An isoleucine in a short surface loop is the landmark of our site on N-alpha-acetyltransferase 40, and we approach it with a helical minibinder of 75 residues. Nothing here has been tested at the bench: the structures and the effects on binding are all computed.

Here is the target: MIVKKVNLRLSLASIDDLPFARELTRVNMRAYYAQYGLIWQPAAFDAEWPSRESYLIHRESCLIGFLGITVEKNYLYVRDIQLVEAYRGEGVGAWAMTRIAHMAAERRCERIRLKVFKSNPATALYRRLGYASVGEETALLWMERLVDER

And here is the starting binder: MTLEEYLKATGMTREEFRANFPKLKEAFEKQIKDMEEQIKEMKEAGLLSEELEAKAHEQLRRQRETYKNLFEKPQ

The two are predicted to dock like this:
């Protein structure tokens, strides 16, 4: 996966970034929720934002997405990874997951966990990155990877 | 959902509910409006069959019922 020569970087998000994150999540997730007749809960998203460690993703000066994590004991949970549609399929997701794995190792976490819609093609990316299914709900897969200590 | 069920599910006391009544009421109203907008948008985007639309409307109905129980009934 090559994202060389184009500067991808993370910066810590603040409450001022909540409207961007909410709207991107709403747009990106609409079809997945619709497949199950579910309504996405922006109030729940907003309520959890202060407790999440969230990062903006930039490509050079352009804001192209965000990610959010929480750390609970020895687990790092990936709560969100959202990319602007124009920047999908360019290895940014894999790059972001690599950055998350580094964060998990720095925090001495043993595992990284996430939930993903069963129909989301990102499931293939997560499997390539070493994630395996460890549970499921009606709409969601729970996936987990052991943390590389390097 | 009744008030008693809501308090048990959230861990909130009756005193906390009363102290936050205006904020909670406004939050529920905003949530209901947003649910209505999302259903409309999904429908306009061609994402909902009649069956899935009915499921989404049932979620909205339940939220409206909770709103009535919490904010339109004597406490």
């Amino acid at each position: 996966m090559i994202v060389k020569k184009v500067n991808l970087r993370l910066s810590l998000a603040s409450i001022d970034d909540l409207p961007f994150a909410r709207e991107l999540t709403r747009v990106n997730m609409r079809a997945y929720y619709a497949q199950y007749g579910l309504i996405w809960q922006p109030a729940a998203f907003d309520a959890e934002w202060p407790s999440r460690e969230s990062y903006l993703i930039h490509r050079e000066s352009c804001l192209i997405g965000f990610l959010g994590i929480t750390v609970e004991k020895n687990y790092l949970y990936v709560r969100d990874i959202q990319l602007v549609e124009a920047y999908r399929g360019e290895g940014v997701g894999a790059w972001a997951m690599t950055r998350i794995a580094h964060m998990a190792a720095e925090r001495r976490c043993e595992r990284i966990r996430l939930k993903v819609f069963k129909s989301n093609p990102a499931t293939a990316l997560y499997r390539r990155l070493g994630y395996a299914s460890v549970g499921e709900e009606t709409a969601l897969l729970w996936m987990e990877r052991l943390v590389d200590e390097r | 959902m009744t008030l008693e069920e809501y308090l048990k599910a959230t861990g909130m006391t009756r005193e906390e509910f009363r102290a936050n009544f205006p904020k909670l009421k406004e939050a529920f109203e905003k949530q209901i409006k947003d649910m209505e907008e999302q259903i409309k948008e999904m429908k306009e985007a061609g994402l909902l069959s009649e069956e899935l639309e009915a499921k989404a409307h049932e979620q909205l109905r339940r939220q409206r019922e909770t709103y009535k129980n919490l904010f339109e009934k004597p406490q």

That landmark is target I39, in the loop from G37 to Q41. Just before the loop, a target helix presents R26, R30, A31 and A34. The binder faces them with its second and third helices and the loop between. Each design alters the best binder so far, which I call the template.

We begin with L52Q/A56V, in the binder's third helix. L52 rests against target Q35, Y36 and G37, and A56 against target I39. With both installed, the binder is predicted to prove far superior, and it becomes the template. Q52 hydrogen-bonds to the backbone of target Q35, V56 reaches target G37 as well as I39, and binder M42 gains target Y33. A polar partner for the backbone and a fuller hydrophobic contact could both contribute.

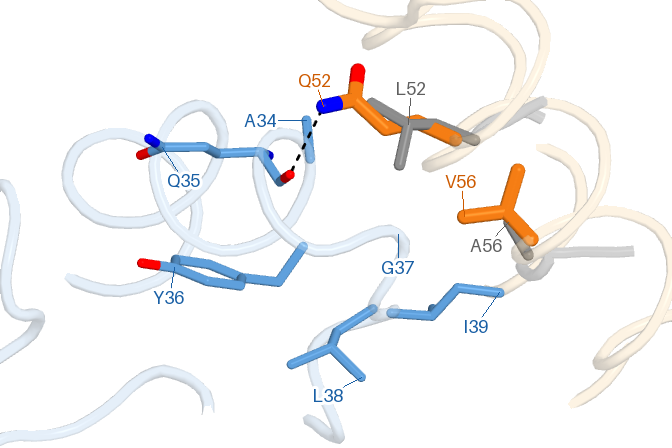
L52Q/A56V near target Q35, G37 and I39, with old side chains gray, new ones orange and target residues blue. Only one of the repeated predictions is pictured each time, with dashes for its possible hydrogen bonds; the description keeps to bonds found in a majority of the models.

Now take E41Q/M42E, in the second helix. Binder E41 forms salt bridges with target R26 and R30, while M42 lies on target R30, Y33 and A34. This variant's predicted engagement likely fades sharply. No reliable binding arrangement emerges. The pair removes a charge that suits the arginines and puts one on a hydrophobic contact, and either could be costly.

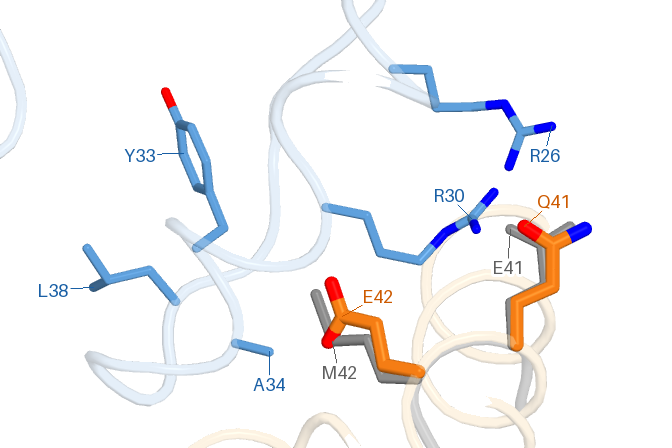
E41Q/M42E overlaid on the template's pose, near target R26, R30, Y33 and A34.

In L48W/K55N, the binder's loop leucine touches target A34, and its lysine lies against target G37. Once this variant is considered, binding is expected to fall far below the template's. The model cannot place it with confidence. Tryptophan may be too bulky there, or asparagine too short to replace the lysine.

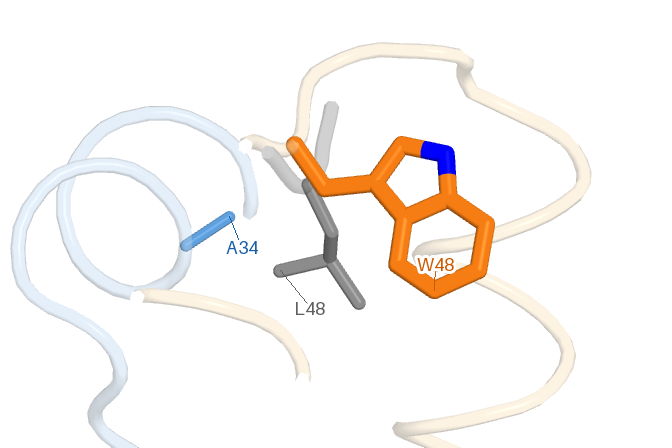
L48W overlaid on the template's pose, beside target A34.

Next comes L47F/Q59R. Binder L47 spans target R30, A31 and A34, and Q59 hydrogen-bonds to the backbone of target G37. The pair appears strongly detrimental to predicted binding. R59 keeps the hydrogen bond and adds target L38, but F47 loses A34. Perhaps a flat ring fits this patch less well than leucine.

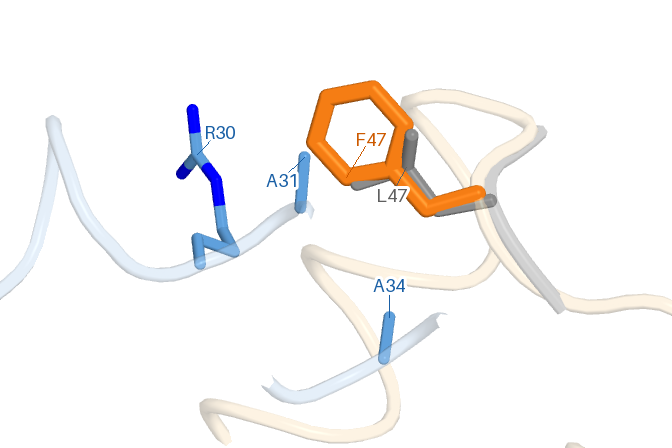
L47F beside target R30, A31 and A34.

L47R/Q59L replaces the same two residues, one on the target helix and one bonded to its loop. Modelled binding afterwards is much worse than the template's, and the binder's position becomes uncertain. Arginine brings positive charge close to target R30, and a leucine side chain cannot hydrogen-bond, so both changes are suspects.

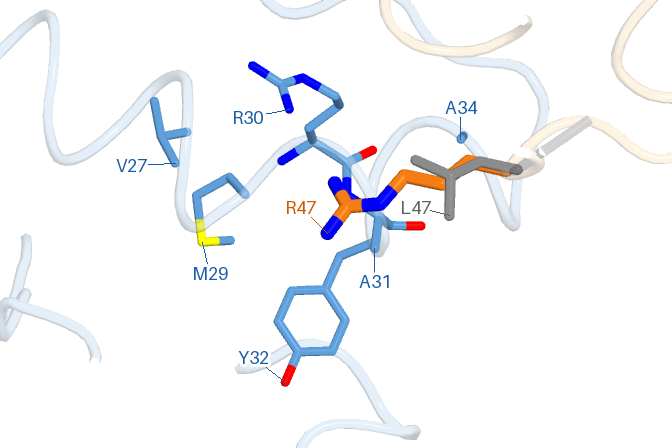
L47R overlaid on the template's pose, near target R30, A31 and A34.

Consider M42F/A45L. Binder M42 covers target R30, Y33 and A34, whereas A45 has no consistent contact. With these installed, the binder should prove superior, by the prediction, and we carry both forward. F42 retains R30 and A34, and L45 now reaches R30. Arginine has a hydrocarbon stem beneath its charged tip, and covering that stem may explain the gain.

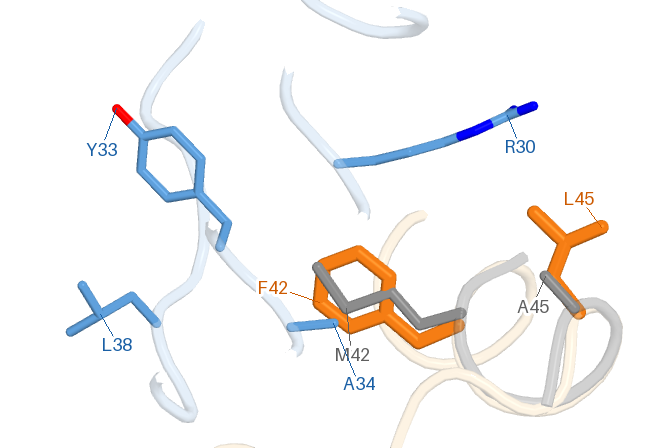
M42F/A45L near target R30, Y33 and A34.

With Q38F/Q59I we turn to two binder glutamines. Q38 hydrogen-bonds to the backbone of target W40 and touches I39 and W40; Q59 bonds to target G37 and now also touches I39. Predicted engagement likely drops steeply. No dependable complex is found, plausibly because neither new side chain can satisfy those backbone groups.

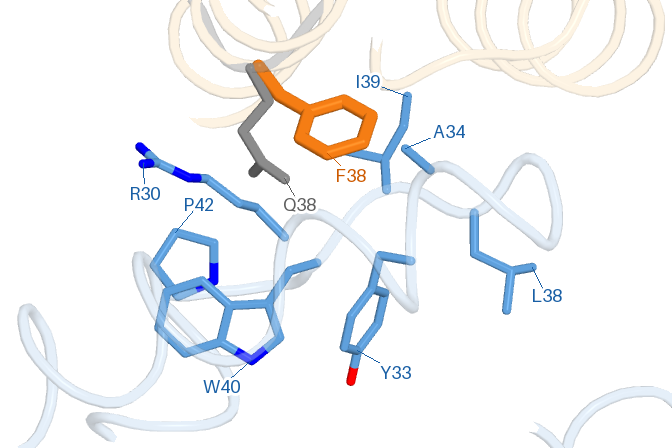
Q38F overlaid on the template's pose, near target I39, W40 and P42.

L48W/Q52W replaces the binder leucine on target A34 and the glutamine bonded to target Q35. Binding is expected to decrease greatly relative to the template. The variant has no convincing placement. Two large rings may crowd this end of the target helix, and L48W has now featured in two heavy losses, though never alone.

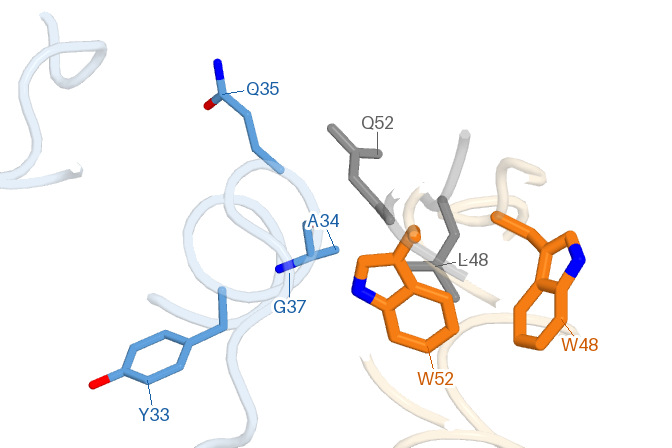
L48W/Q52W near target A34, Q35 and G37.

Q38L/E41W alters the binder's hydrogen bond partner for target W40 and its salt bridge partner for target R26 and R30. The combination appears highly detrimental to modelled binding. We get no trustworthy structure of the complex, but the chemistry suggests a cause: neither new side chain can reproduce the polar interaction it displaces.

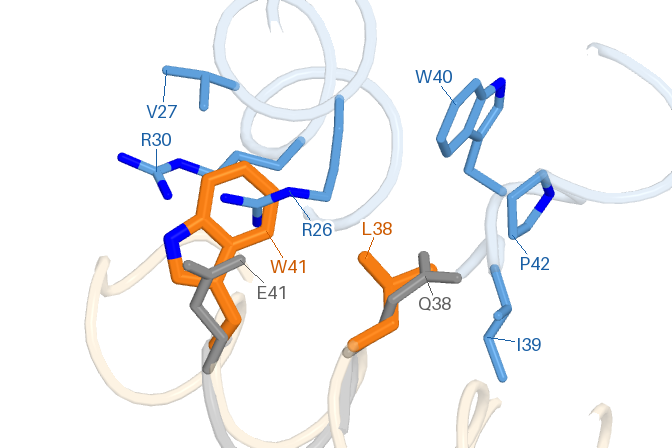
Q38L/E41W overlaid on the template's pose, near target R26, R30 and W40.

In F42E/V56L, the binder's phenylalanine sits on target R30 and A34, and its valine on target G37 and I39. Predicted binding after these changes is far worse than the template's, with no clear docking position. Glutamate at 42 again accompanies a loss despite the nearby arginine, which hints that this position needs hydrophobic surface. Leucine may also overfill position 56.

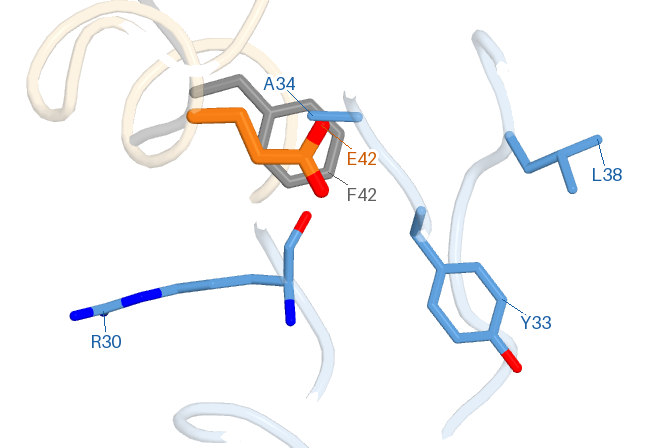
F42E overlaid on the template's pose, near target R30 and A34.

D34E/L47I is chemically conservative. Binder D34 touches target P42, and L47 touches target R30, A31 and A34. The resulting binder is predicted to prove inferior, though the drop is more moderate. E34 still meets P42, but I47 keeps only A34, and binder Q59 loses target I39. Isoleucine branches nearer the backbone than leucine, which may limit its reach.

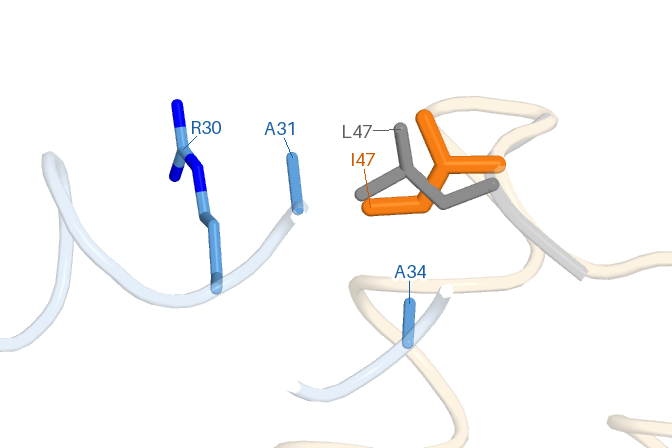
L47I beside target R30, A31 and A34.

Now Q38R/Q52E, at the binder glutamines that bond to the backbone of target W40 and Q35. This variant's engagement likely weakens greatly in the model, which settles on no firm arrangement. Glutamate cannot donate a hydrogen bond as glutamine does, and arginine may be too long for position 38.

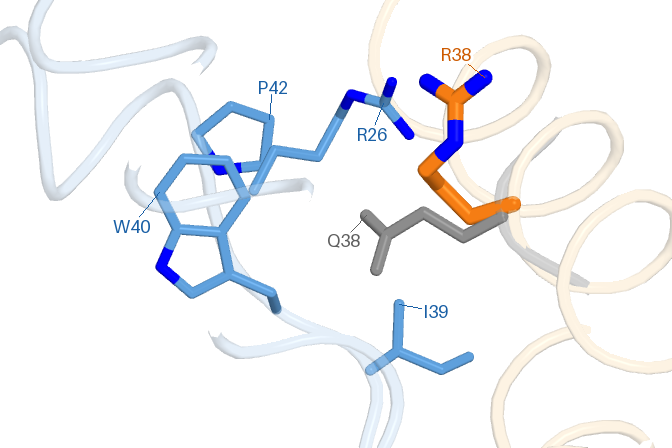
Q38R overlaid on the template's pose, near target R26, I39 and W40.

D34I/E41D changes the binder's contact with target P42 and its bridge to target R26 and R30. Here binding is expected to sink well below the template's. The placement is unreliable. Aspartate keeps the charge but may be too short to reach both arginines, and the isoleucine could be responsible too.

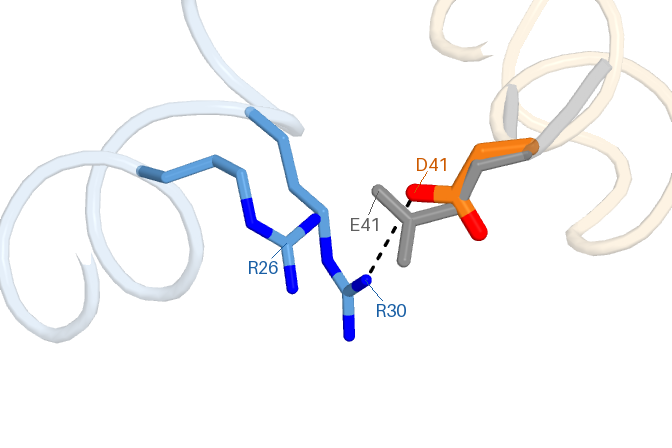
E41D near target R26 and R30.

F42L/Q59I replaces the binder's ring on target R30 and A34, and its glutamine on target G37 and I39. Together they appear very damaging to computed binding. L42 keeps both partners, while I59 keeps I39 but loses the hydrogen bond. Binder Q52 gains target A34, yet binder L45 and L47 slip off target R30, and Q38 no longer packs against target W40. The interface seems to loosen beyond the changed positions.

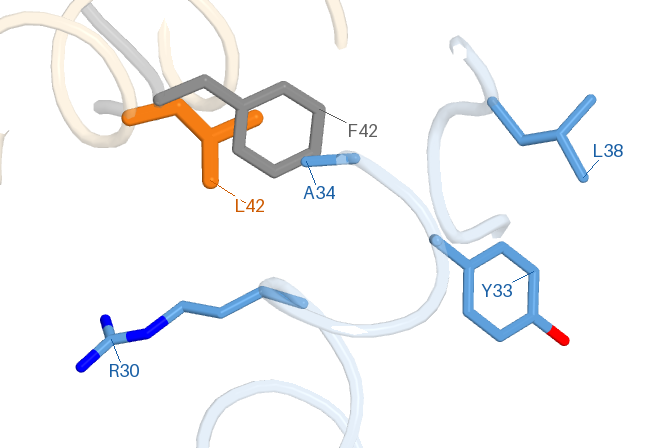
F42L near target R30 and A34.

F42I/V56F revisits the binder residues over target R30 and A34 and over target G37 and I39. Binding after this pair is predicted to be much poorer than the template's, and no pose can be trusted. As with leucine, a larger residue at 56 may crowd the target loop, although the ring at 42 is lost as well.

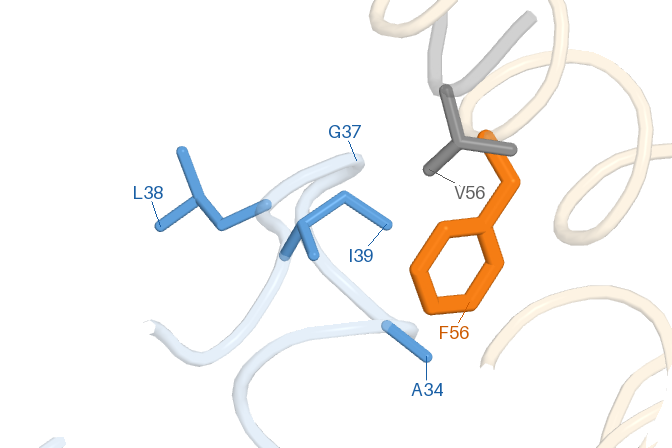
V56F near target G37 and I39.

For I39L/L47I, note that the binder's own I39 touches the target's I39, while binder L47 spans target R30, A31 and A34. With these installed, the model expects a far inferior binder. L39 makes no lasting contact, I47 again keeps only A34, and binder Q59 loses target I39. The drop exceeds that of D34E/L47I, suggesting that isoleucine's shape matters at binder position 39.

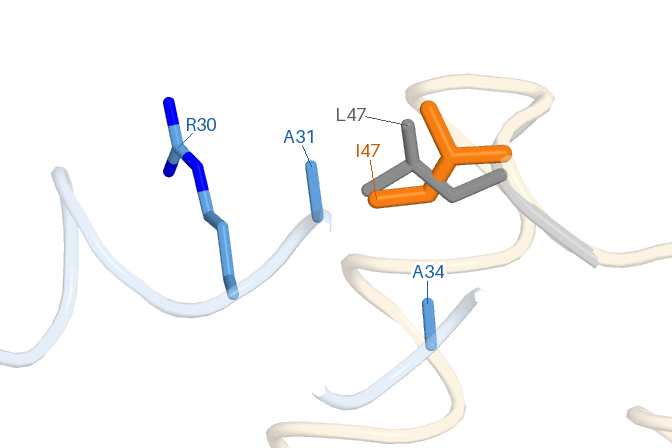
L47I beside target R30, A31 and A34.

M35R/L47D changes the binder methionine on target I39 and the leucine on the target helix. Predicted engagement likely falls away sharply. The model offers no credible complex, perhaps because both changes put charges against hydrophobic surface.

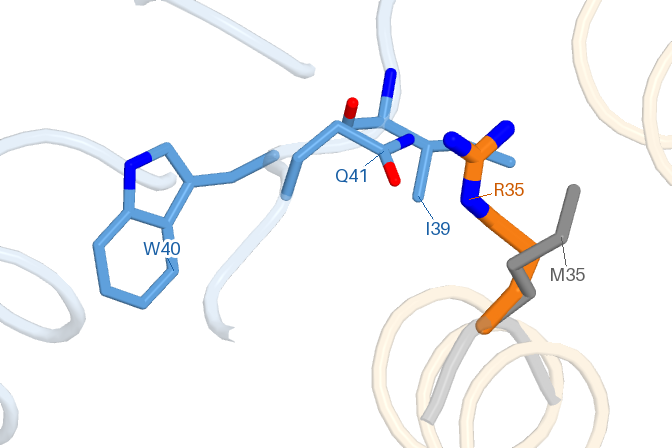
M35R overlaid on the template's pose, near target I39, W40 and Q41.

Then there is Q31R/Q52S. Binder Q31 hydrogen-bonds to target Q41, and Q52 to the backbone of target Q35. Binding is expected to increase relative to the template, and both changes stay. R31 bonds to the backbone of target I39 and W40 while lying against Q41, and S52 bonds to the backbone of target A34. Arginine's reach and serine's compact hydroxyl may each suit these backbone groups, but we cannot divide the credit.

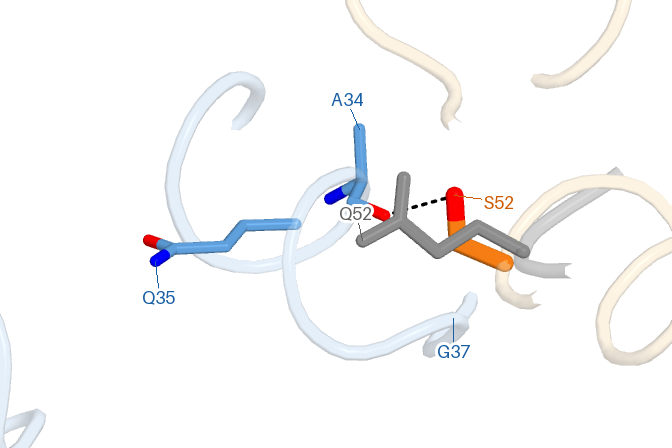
Q52S near target A34, Q35 and G37.

That design is the best overall. It differs from the start by Q31R/M42F/A45L/L52S/A56V, and it is predicted to bind far better, with a confidently modelled interface.

Its sequence is: MTLEEYLKATGMTREEFRANFPKLKEAFEKRIKDMEEQIKEFKELGLLSEESEAKVHEQLRRQRETYKNLFEKPQ

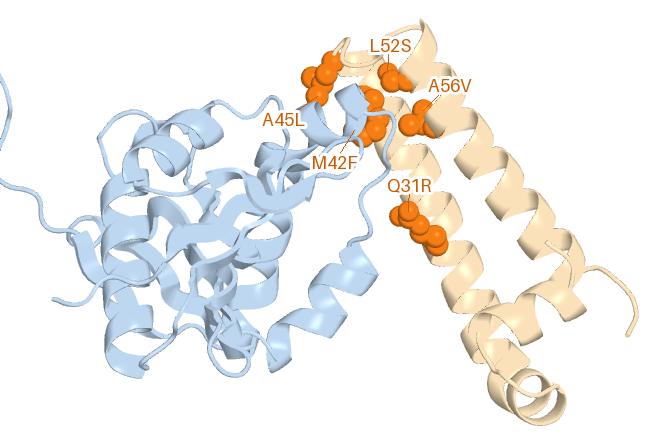
The final complex, with the target pale blue, the binder pale orange and side chains that differ from the start as orange spheres.

So what does this target want? Remembering that the changes came in pairs, the predictions favor hydrophobic cover at two places. Around target I39, that means binder M35, I39 and a compact V56. Across target R30, A31 and A34, it means binder F42 and leucines at 45, 47 and 48, with E41 alongside to meet target R26 and R30.

They also favor hydrogen bonds to the target's backbone from A34 to W40, supplied by binder R31, Q38, S52 and Q59. They count against trading those polar side chains for hydrophobic ones, putting charges on the hydrophobic contacts, and adding bulk at binder positions 48, 52 and 56. Even a swap between leucine and isoleucine at binder position 39 or 47 calls for caution, since shape seems to matter here as well as chemistry.